Mutating a nanobody against a LysR family transcriptional regulator

The target was a LysR family transcriptional regulator from Candidatus Altarchaeota, possibly a single domain of it: MKPRARIWIEDRGKPLFGDGKIALLETIEWFGSMNRAAQEFGMSYLHAQKKIKTLEKRLGVKLVETTVGGKHGGGSKLTGKGRRLIKNYKKFRDEVDAVMQKMWDLLLQRRASPSL

The starting binder was this nanobody, numbered sequentially along its chain: QVQLQESGGGLVQAGSSLRLACAATGSISSINLMGWYRQAPGKQRGMVAIIISDYFTNYADSVKGRFTISRDNAKNTVYLQMNSLKPEDTATYYCHAVVRPRSSSSSLGEAYWGQGTQVTVSS

Predicted starting complex, target first:
Amino acid sequence: MKPRARIWIEDRGKPLFGDGKIALLETIEWFGSMNRAAQEFGMSYLHAQKKIKTLEKRLGVKLVETTVGGKHGGGSKLTGKGRRLIKNYKKFRDEVDAVMQKMWDLLLQRRASPSL
Amino acid sequence: QVQLQESGGGLVQAGSSLRLACAATGSISSINLMGWYRQAPGKQRGMVAIIISDYFTNYADSVKGRFTISRDNAKNTVYLQMNSLKPEDTATYYCHAVVRPRSSSSSLGEAYWGQGTQVTVSS
């Protein structure tokens, strides 16, 4: 048996972001393109853009820079704050998973499969 | 340098199950995304399922509840468990990965594709 959890961040009682939006941002950074990242998620460019713009508006910061002109796919990359958000969320997620596993082992695994 | 090696395709009857596997090998610095795409005759290649790191999965609507993607990071291998197969699932299934090769001078990921494995589901 292994504990699992779905985690998201709320602001003012409404979901703000979680694994999905962080994964989308990470994929934008990996491709240098929001359009190519959207394709990997099986969603339209417009849908991906709306998700990111809504998050930026609610946070009050820019997470993605779009370079106009020259480059194919309209060049997109994360801002410094975007990269920090990903880094910090992933660390937060890892620490939560580790604590969850520890508490499962200490409190529930032992009671579900008792040994003396 | 980077290669994707697929296995597990075949011919099955509707309602059956198959498990696809794909290993990424070669000079790999890191892997962001692994997944499966498929292409039926006369159609465009489309996403079936992706997994990013260990925490995010996404599925095409047509396979939700029937297909499960999983990943073994120690082996750089992605799996697709396909249950309750339908004739509409008949396609060539391509392994897909976004990888930073060890020798790359760019920090950007590069997309890689397997050669494809045929899945045929008869009525």

All structures and binding outcomes described here were computed predictions, not laboratory measurements.

The first design introduced N32R in CDR1 and A111V in CDR3, and its engagement with the target was predicted to be enhanced. Binder R32 lay against target W30, as the asparagine had. Binder A111 had only grazed target R36, whereas the larger valine packed against target F31, a suitable partner for a nonpolar side chain. Elsewhere, binder I50 reached target E40 and binder D54 gained a backbone hydrogen bond to target R4, while binder I52 left target F41. Neither mutation could be credited alone, and both were carried forward in the running best.

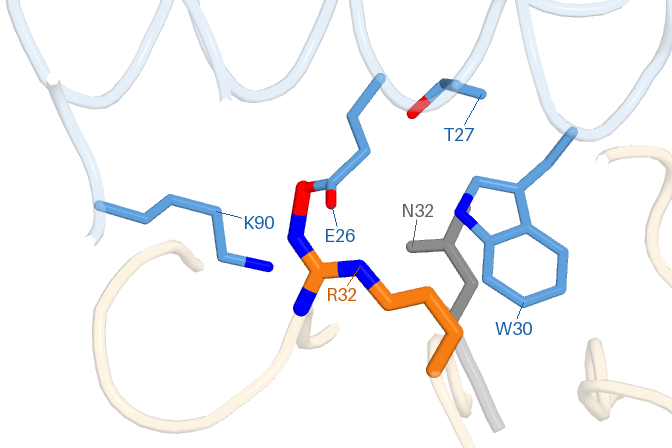
N32R is shown with the old side chain in gray, the new one in orange, and target E26, T27, W30 and K90 in blue. Each close-up shows one of several predicted models, with close polar atoms joined by dashes; only those that persist from model to model count as bonds in the text.

Under V99N and L108A, both in CDR3, predicted binding was impaired relative to the running best. Binder position 99 had no steady contact in either form. Binder L108 had brushed the target from E29 to G32, but alanine brushed only F31. The backbone hydrogen bond between binder G109 and target W30 was among the contacts lost, suggesting that even peripheral residues helped position the loop. Both mutations were dropped.

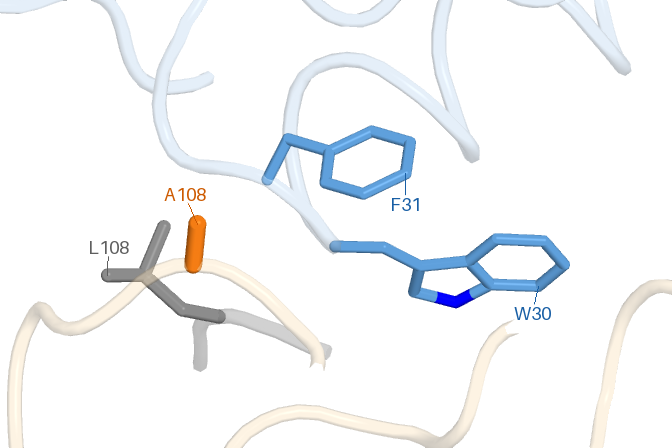
L108A is shown near target W30 and F31, with the old binder overlaid on the new pose.

After R32K in CDR1 and I52E in CDR2, modelled binding was greatly reduced. Binder R32 had rested on target W30 and binder I52 on target A23, but the variant could not be placed reliably on the target, so its contacts were unknown. Burying a charge where a hydrophobic side chain had sat was a plausible cause, although the lysine may have contributed. The running best stood.

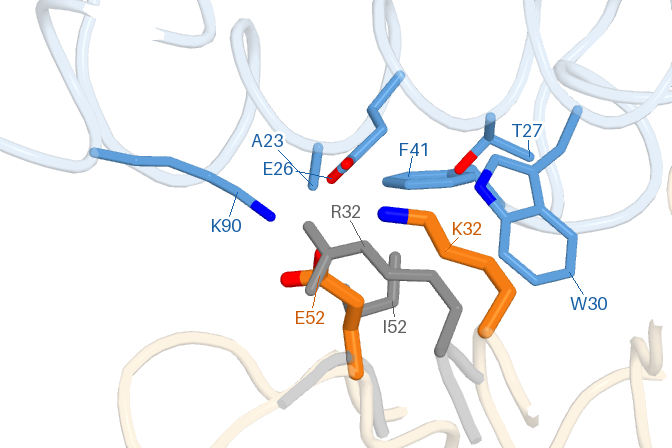
I52E and R32K are shown with target A23, E26, T27, W30, F41 and K90.

With R100N in CDR3, the complex was expected to be less stable. Neither the arginine in the running best nor the asparagine touched the target consistently. Binder I52 regained target F41 and binder D54 lost its bond to target R4, but these shifts did not clearly explain the decline. Arginine was retained.

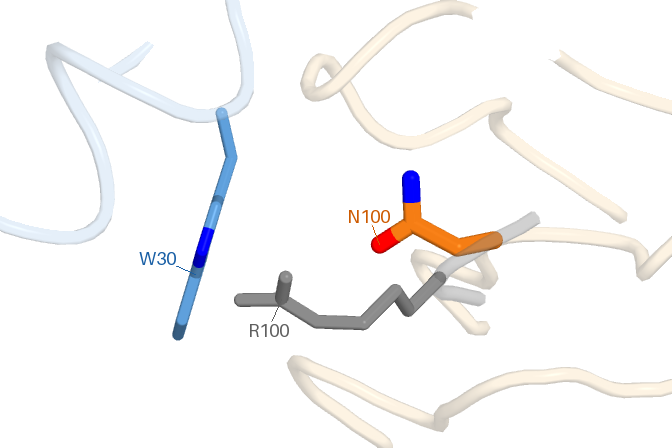
R100N is shown with target W30.

When the binder took on D54S in CDR2 and R100E in CDR3, its predicted engagement was about the same. Binder S54 lacked the backbone hydrogen bond to target R4, and binder position 100 still had no steady partner. Binder Y55 also lost its contacts with target D19, A23 and E26. Why these losses cost so little was unclear, and neither mutation was kept.

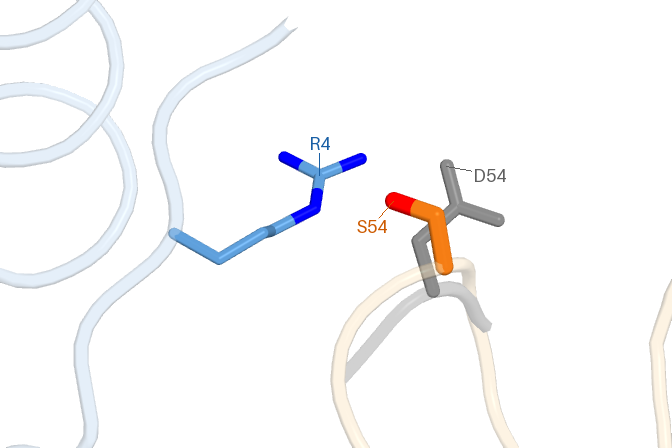
D54S is shown with target R4.

Computed binding under Y55N in CDR2 and S107F in CDR3 was impaired. Binder Y55 had packed against target D19 and A23 and hydrogen bonded to target E26. The asparagine instead bonded to target R93 and D97. Binder F107 still touched target E29 but had no hydroxyl to replace the serine's hydrogen bond to it. Either loss could have outweighed the new bonds, and the design was set aside.

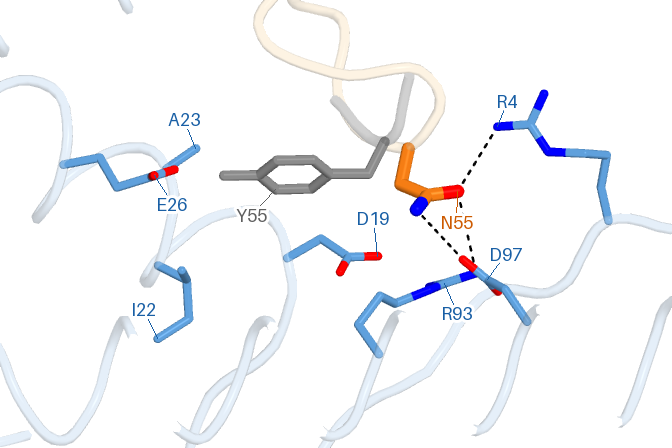
Y55N is shown with target R4, D19, I22, A23, E26, R93 and D97.

After S53E in CDR2, predicted binding improved. The serine had made no steady contact, whereas the longer glutamate lay against target W30 and formed a salt bridge with target K90. It also came close to the like charge of target E26, and binder D54 lost its bond to target R4. The packing and charge pairing apparently outweighed those costs. As the only mutation in this design, S53E earned the credit and joined N32R and A111V in the running best.

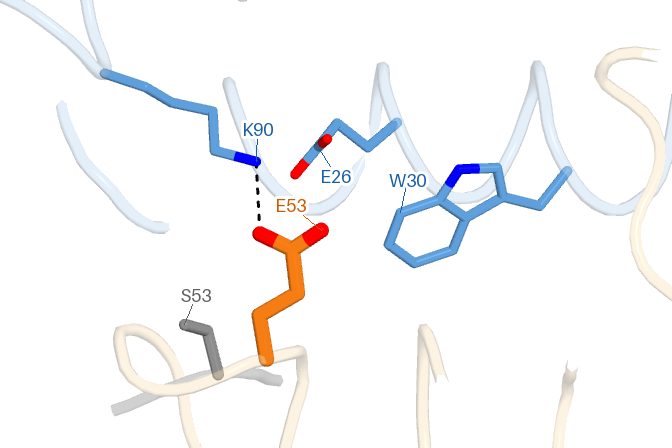
S53E is shown with target E26, W30 and K90.

Once the binder acquired R32K and S107G, the modelled complex was less stable. Lysine kept the arginine's packing against target W30, but glycine gave up both the hydrogen bond and the packing that binder S107 had made with target E29. That made position 107 the more visible explanation, though the design did not isolate it. Both mutations were discarded.

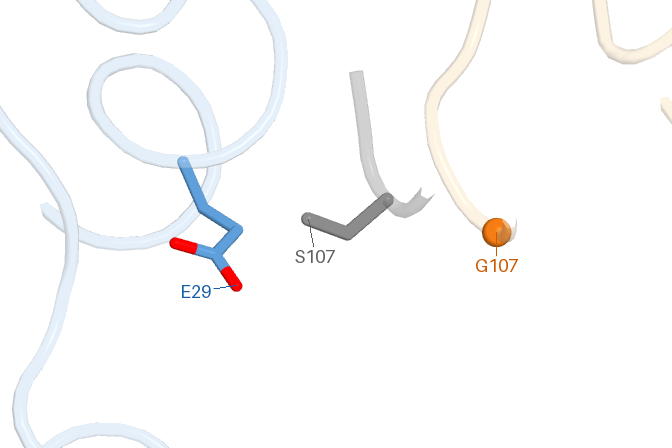
S107G is shown with target E29.

With E53Q and V111I, engagement with the target was predicted to be preserved. Binder Q53 traded the salt bridge with target K90 for a hydrogen bond and no longer packed on target W30, but it also removed the like charge beside target E26. These effects may have offset one another. Binder I111 met target F31 as valine had, while binder H96 stopped packing against target E40. The running best kept E53 and V111.

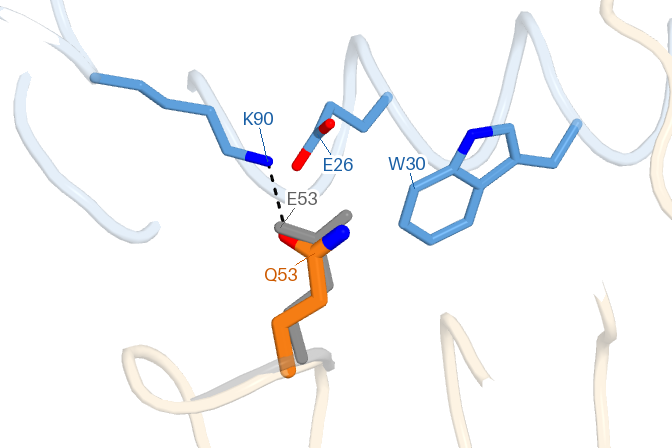
E53Q is shown with target E26, W30 and K90.

Under N58F in CDR2 and L108M in CDR3, predicted binding was severely impaired. Binder N58 had hydrogen bonded to the backbone of target F41, whereas phenylalanine could only pack against that residue. Binder M108 settled on target W30 and F31, which leucine had merely skimmed, but neighbouring binder S107 lost its hold on target E29. Extra nonpolar contact seemed a poor exchange for these hydrogen bonds, and neither mutation was kept.

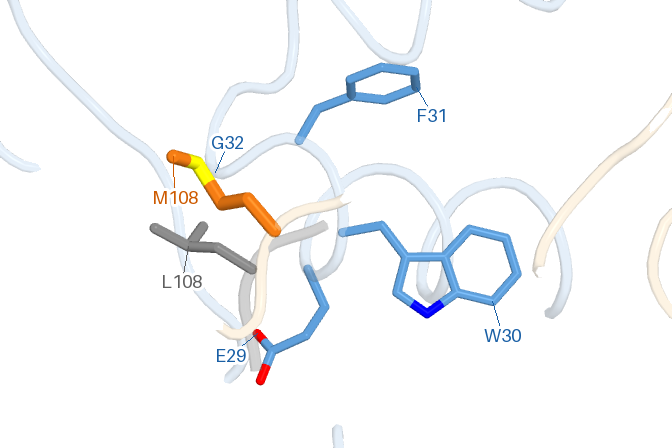
L108M is shown with target E29, W30, F31 and G32.

After F56S in CDR2 and G109L in CDR3, computed binding fell sharply. The ring of binder F56 had covered target D19, G20, A23 and F41, and binder G109 had bonded backbone to backbone with target W30. No dependable arrangement emerged for the new complex. Serine may have left the aromatic site unfilled, leucine may have crowded the close backbone approach, or both. The running best was unchanged.

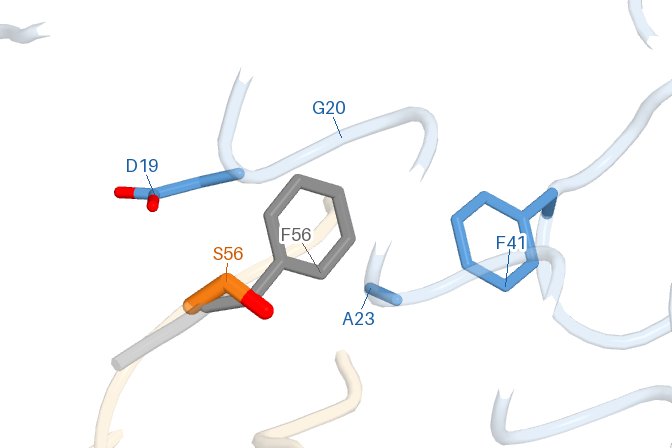
F56S is shown with target D19, G20, A23 and F41, with the variant overlaid on the earlier design's pose.

Given L33F in CDR1 and G109A in CDR3, the complex was expected to be less stable. Binder F33 kept the leucine's contact with target E40 and added target T27 and F31. Binder A109 kept the backbone bond to target W30 and packed against target W30 and F31. However, binder H96 lost its packing on target E40, and binder S107 parted from target E29. The added bulk may have displaced useful neighbours, and the design was dropped.

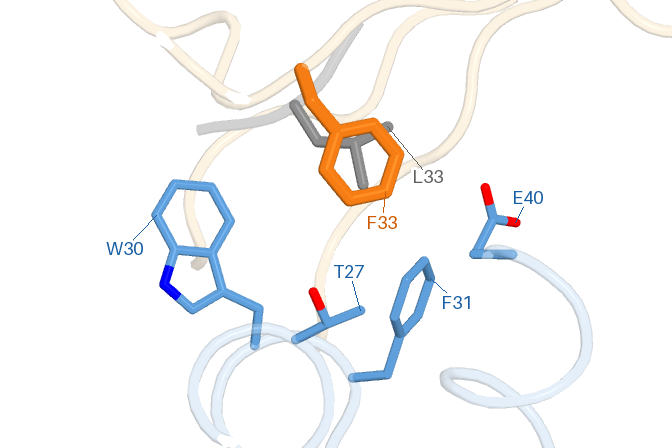
L33F is shown with target T27, W30, F31 and E40.

When the binder took on R32D alone, its predicted engagement was greatly impaired. Aspartate still touched target W30, as arginine had, but binder S107 lost its contacts with target E29. The mutation reversed a charge at a surface that already held target E26 and binder E53, so electrostatic repulsion was a reasonable inference. Arginine stayed.

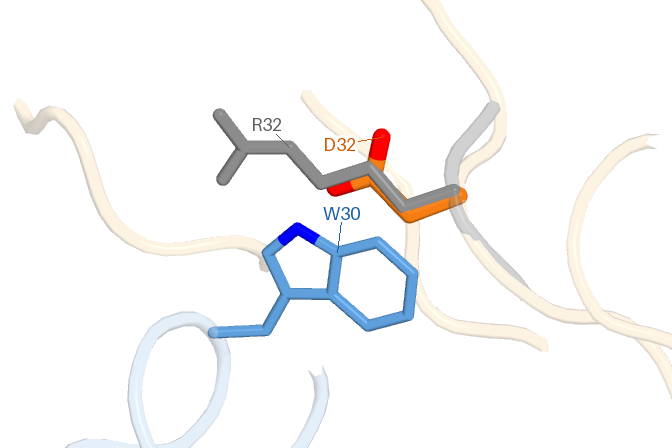
R32D is shown with target W30.

Modelled binding under R32Y and G109R was impaired. Binder Y32 extended its packing beyond target W30 to E26 and T27, and hydrogen bonded to target T27. Binder R109 packed on target W30 and bonded to its backbone, replacing the glycine's backbone-to-backbone bond. Meanwhile, binder I50 left target E40, binder I52 left target W30, and binder S107 lost its hydrogen bond to target E29. Local gains appeared to come at the expense of the wider interface, and both mutations were rejected.

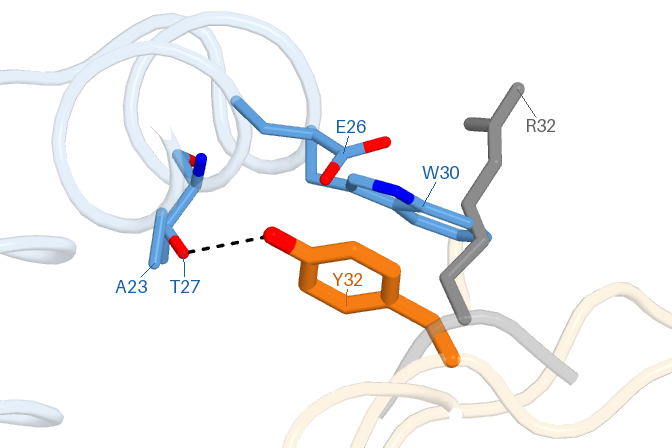
R32Y is shown with target A23, E26, T27 and W30.

After I52T, predicted binding was greatly reduced. In the running best, binder I52 had nestled among target A23, W30 and F41, but threonine made no steady contact. Binder L33 lost target E40, and binder Y55 lost target D19 and A23. Binder D54 gained a salt bridge with target K90, though beside the like charge of target E26. This single mutation suggested that a polar hydroxyl suited the hydrophobic patch poorly, consistent with the earlier design containing I52E. It was not kept.

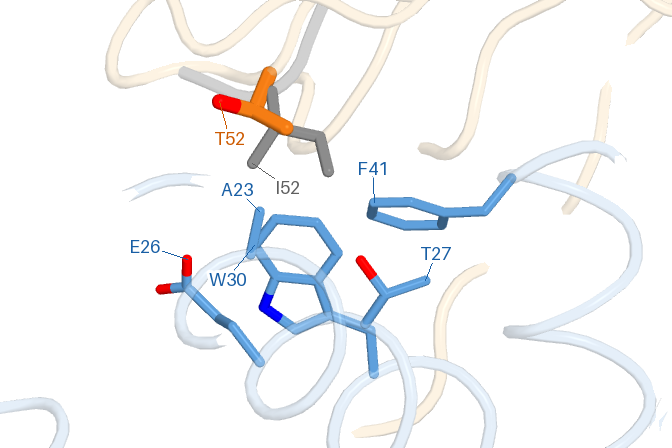
I52T is shown with target A23, E26, T27, W30 and F41.

Once the binder acquired I52V and Y55N, the computed complex was far less stable. Binder V52 held target A23 and W30 but no longer reached F41. Binder Y55 had spread across target D19, I22, A23, K90 and R93, with hydrogen bonds to target E26 and the backbone of target A23, and asparagine kept none of this. Binder L33 and I50 also left target E40. Losing the tyrosine looked the likelier cause, and the running best stood.

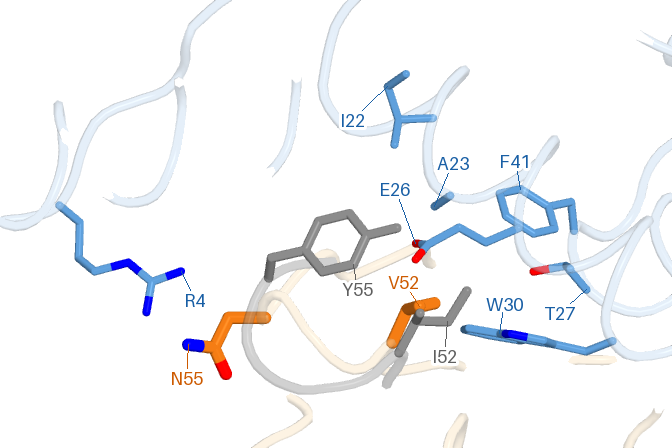
Y55N and I52V are shown with target R4, I22, A23, E26, T27, W30 and F41.

With R32Y and I52V, engagement with the target was predicted to be impaired. Binder Y32 again lay against target E26, T27 and W30 and bonded to T27, while binder V52 touched only target A23. Binder R100 and P101 gained contact with target W30, but binder S107 lost target E29. In both designs containing Y32, binder position 52 had lost target W30, hinting that the tyrosine competed for that space. This pair was discarded.

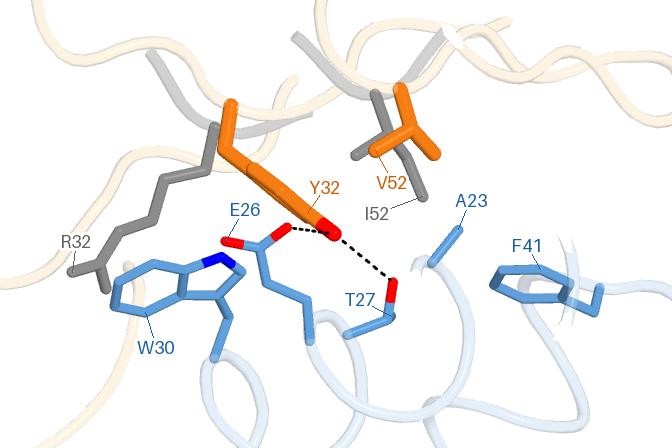
R32Y and I52V are shown with target A23, E26, T27, W30 and F41.

Under I52V and the CDR3 mutation S105T, predicted binding was improved. Binder V52 kept target A23 and W30, and binder I50 took up the contact with target F41 that position 52 gave up. Valine resembles threonine in shape but lacks its hydroxyl, which supported the idea that this site needed a nonpolar side chain. Binder position 105 had no steady contact as serine or threonine. The contacts did not fully explain the gain, and neither mutation had been tested alone. Both were carried forward.

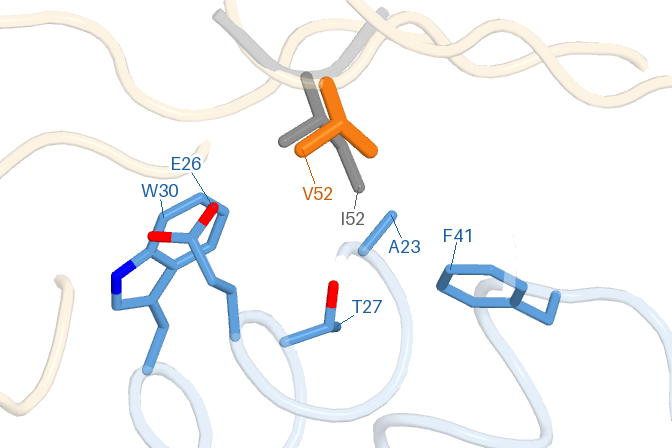
I52V is shown with target A23, E26, T27, W30 and F41.

The best design overall carried N32R, I52V, S53E, S105T and A111V. Its interface was modelled with confidence, and it was predicted to bind far better than the starting nanobody.

Its sequence was: QVQLQESGGGLVQAGSSLRLACAATGSISSIRLMGWYRQAPGKQRGMVAIIVEDYFTNYADSVKGRFTISRDNAKNTVYLQMNSLKPEDTATYYCHAVVRPRSSTSSLGEVYWGQGTQVTVSS

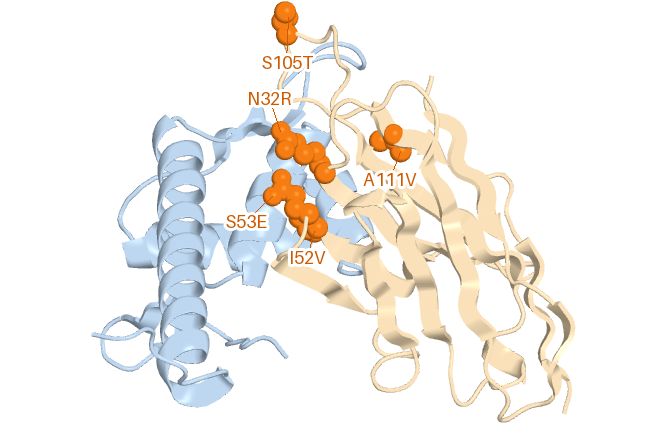
The whole final complex is shown with the target in pale blue, the binder in pale orange, and the side chains that differ from the start as orange spheres.

Taken together, the predictions favored a binder that covered the target's hydrophobic A23, W30, F31 and F41 with closely fitting side chains. In CDR2, that meant valine or isoleucine at position 52, supported by I50 and the aromatic rings of Y55 and F56, although those rings were only ever replaced alongside other mutations. In CDR3, V98 and a valine or isoleucine at 111 met target F31. Arginine was the preferred residue at binder position 32, against target W30, and glutamate or possibly glutamine at binder position 53 reached target K90.

Around this core, the predictions favored keeping the hydrogen bonds from binder Y37 and H96 to target E40, from binder N58 to the backbone of target F41, from binder S107 to target E29, and between the backbones of binder G109 and target W30. Every design that lost the S107 bond was predicted to bind worse. The changes to avoid in the binder were an acidic residue at 32, a polar or charged one at 52, small polar replacements at 55 and 56, and bulky substitutions that gained contacts of their own while disturbing those of their neighbours.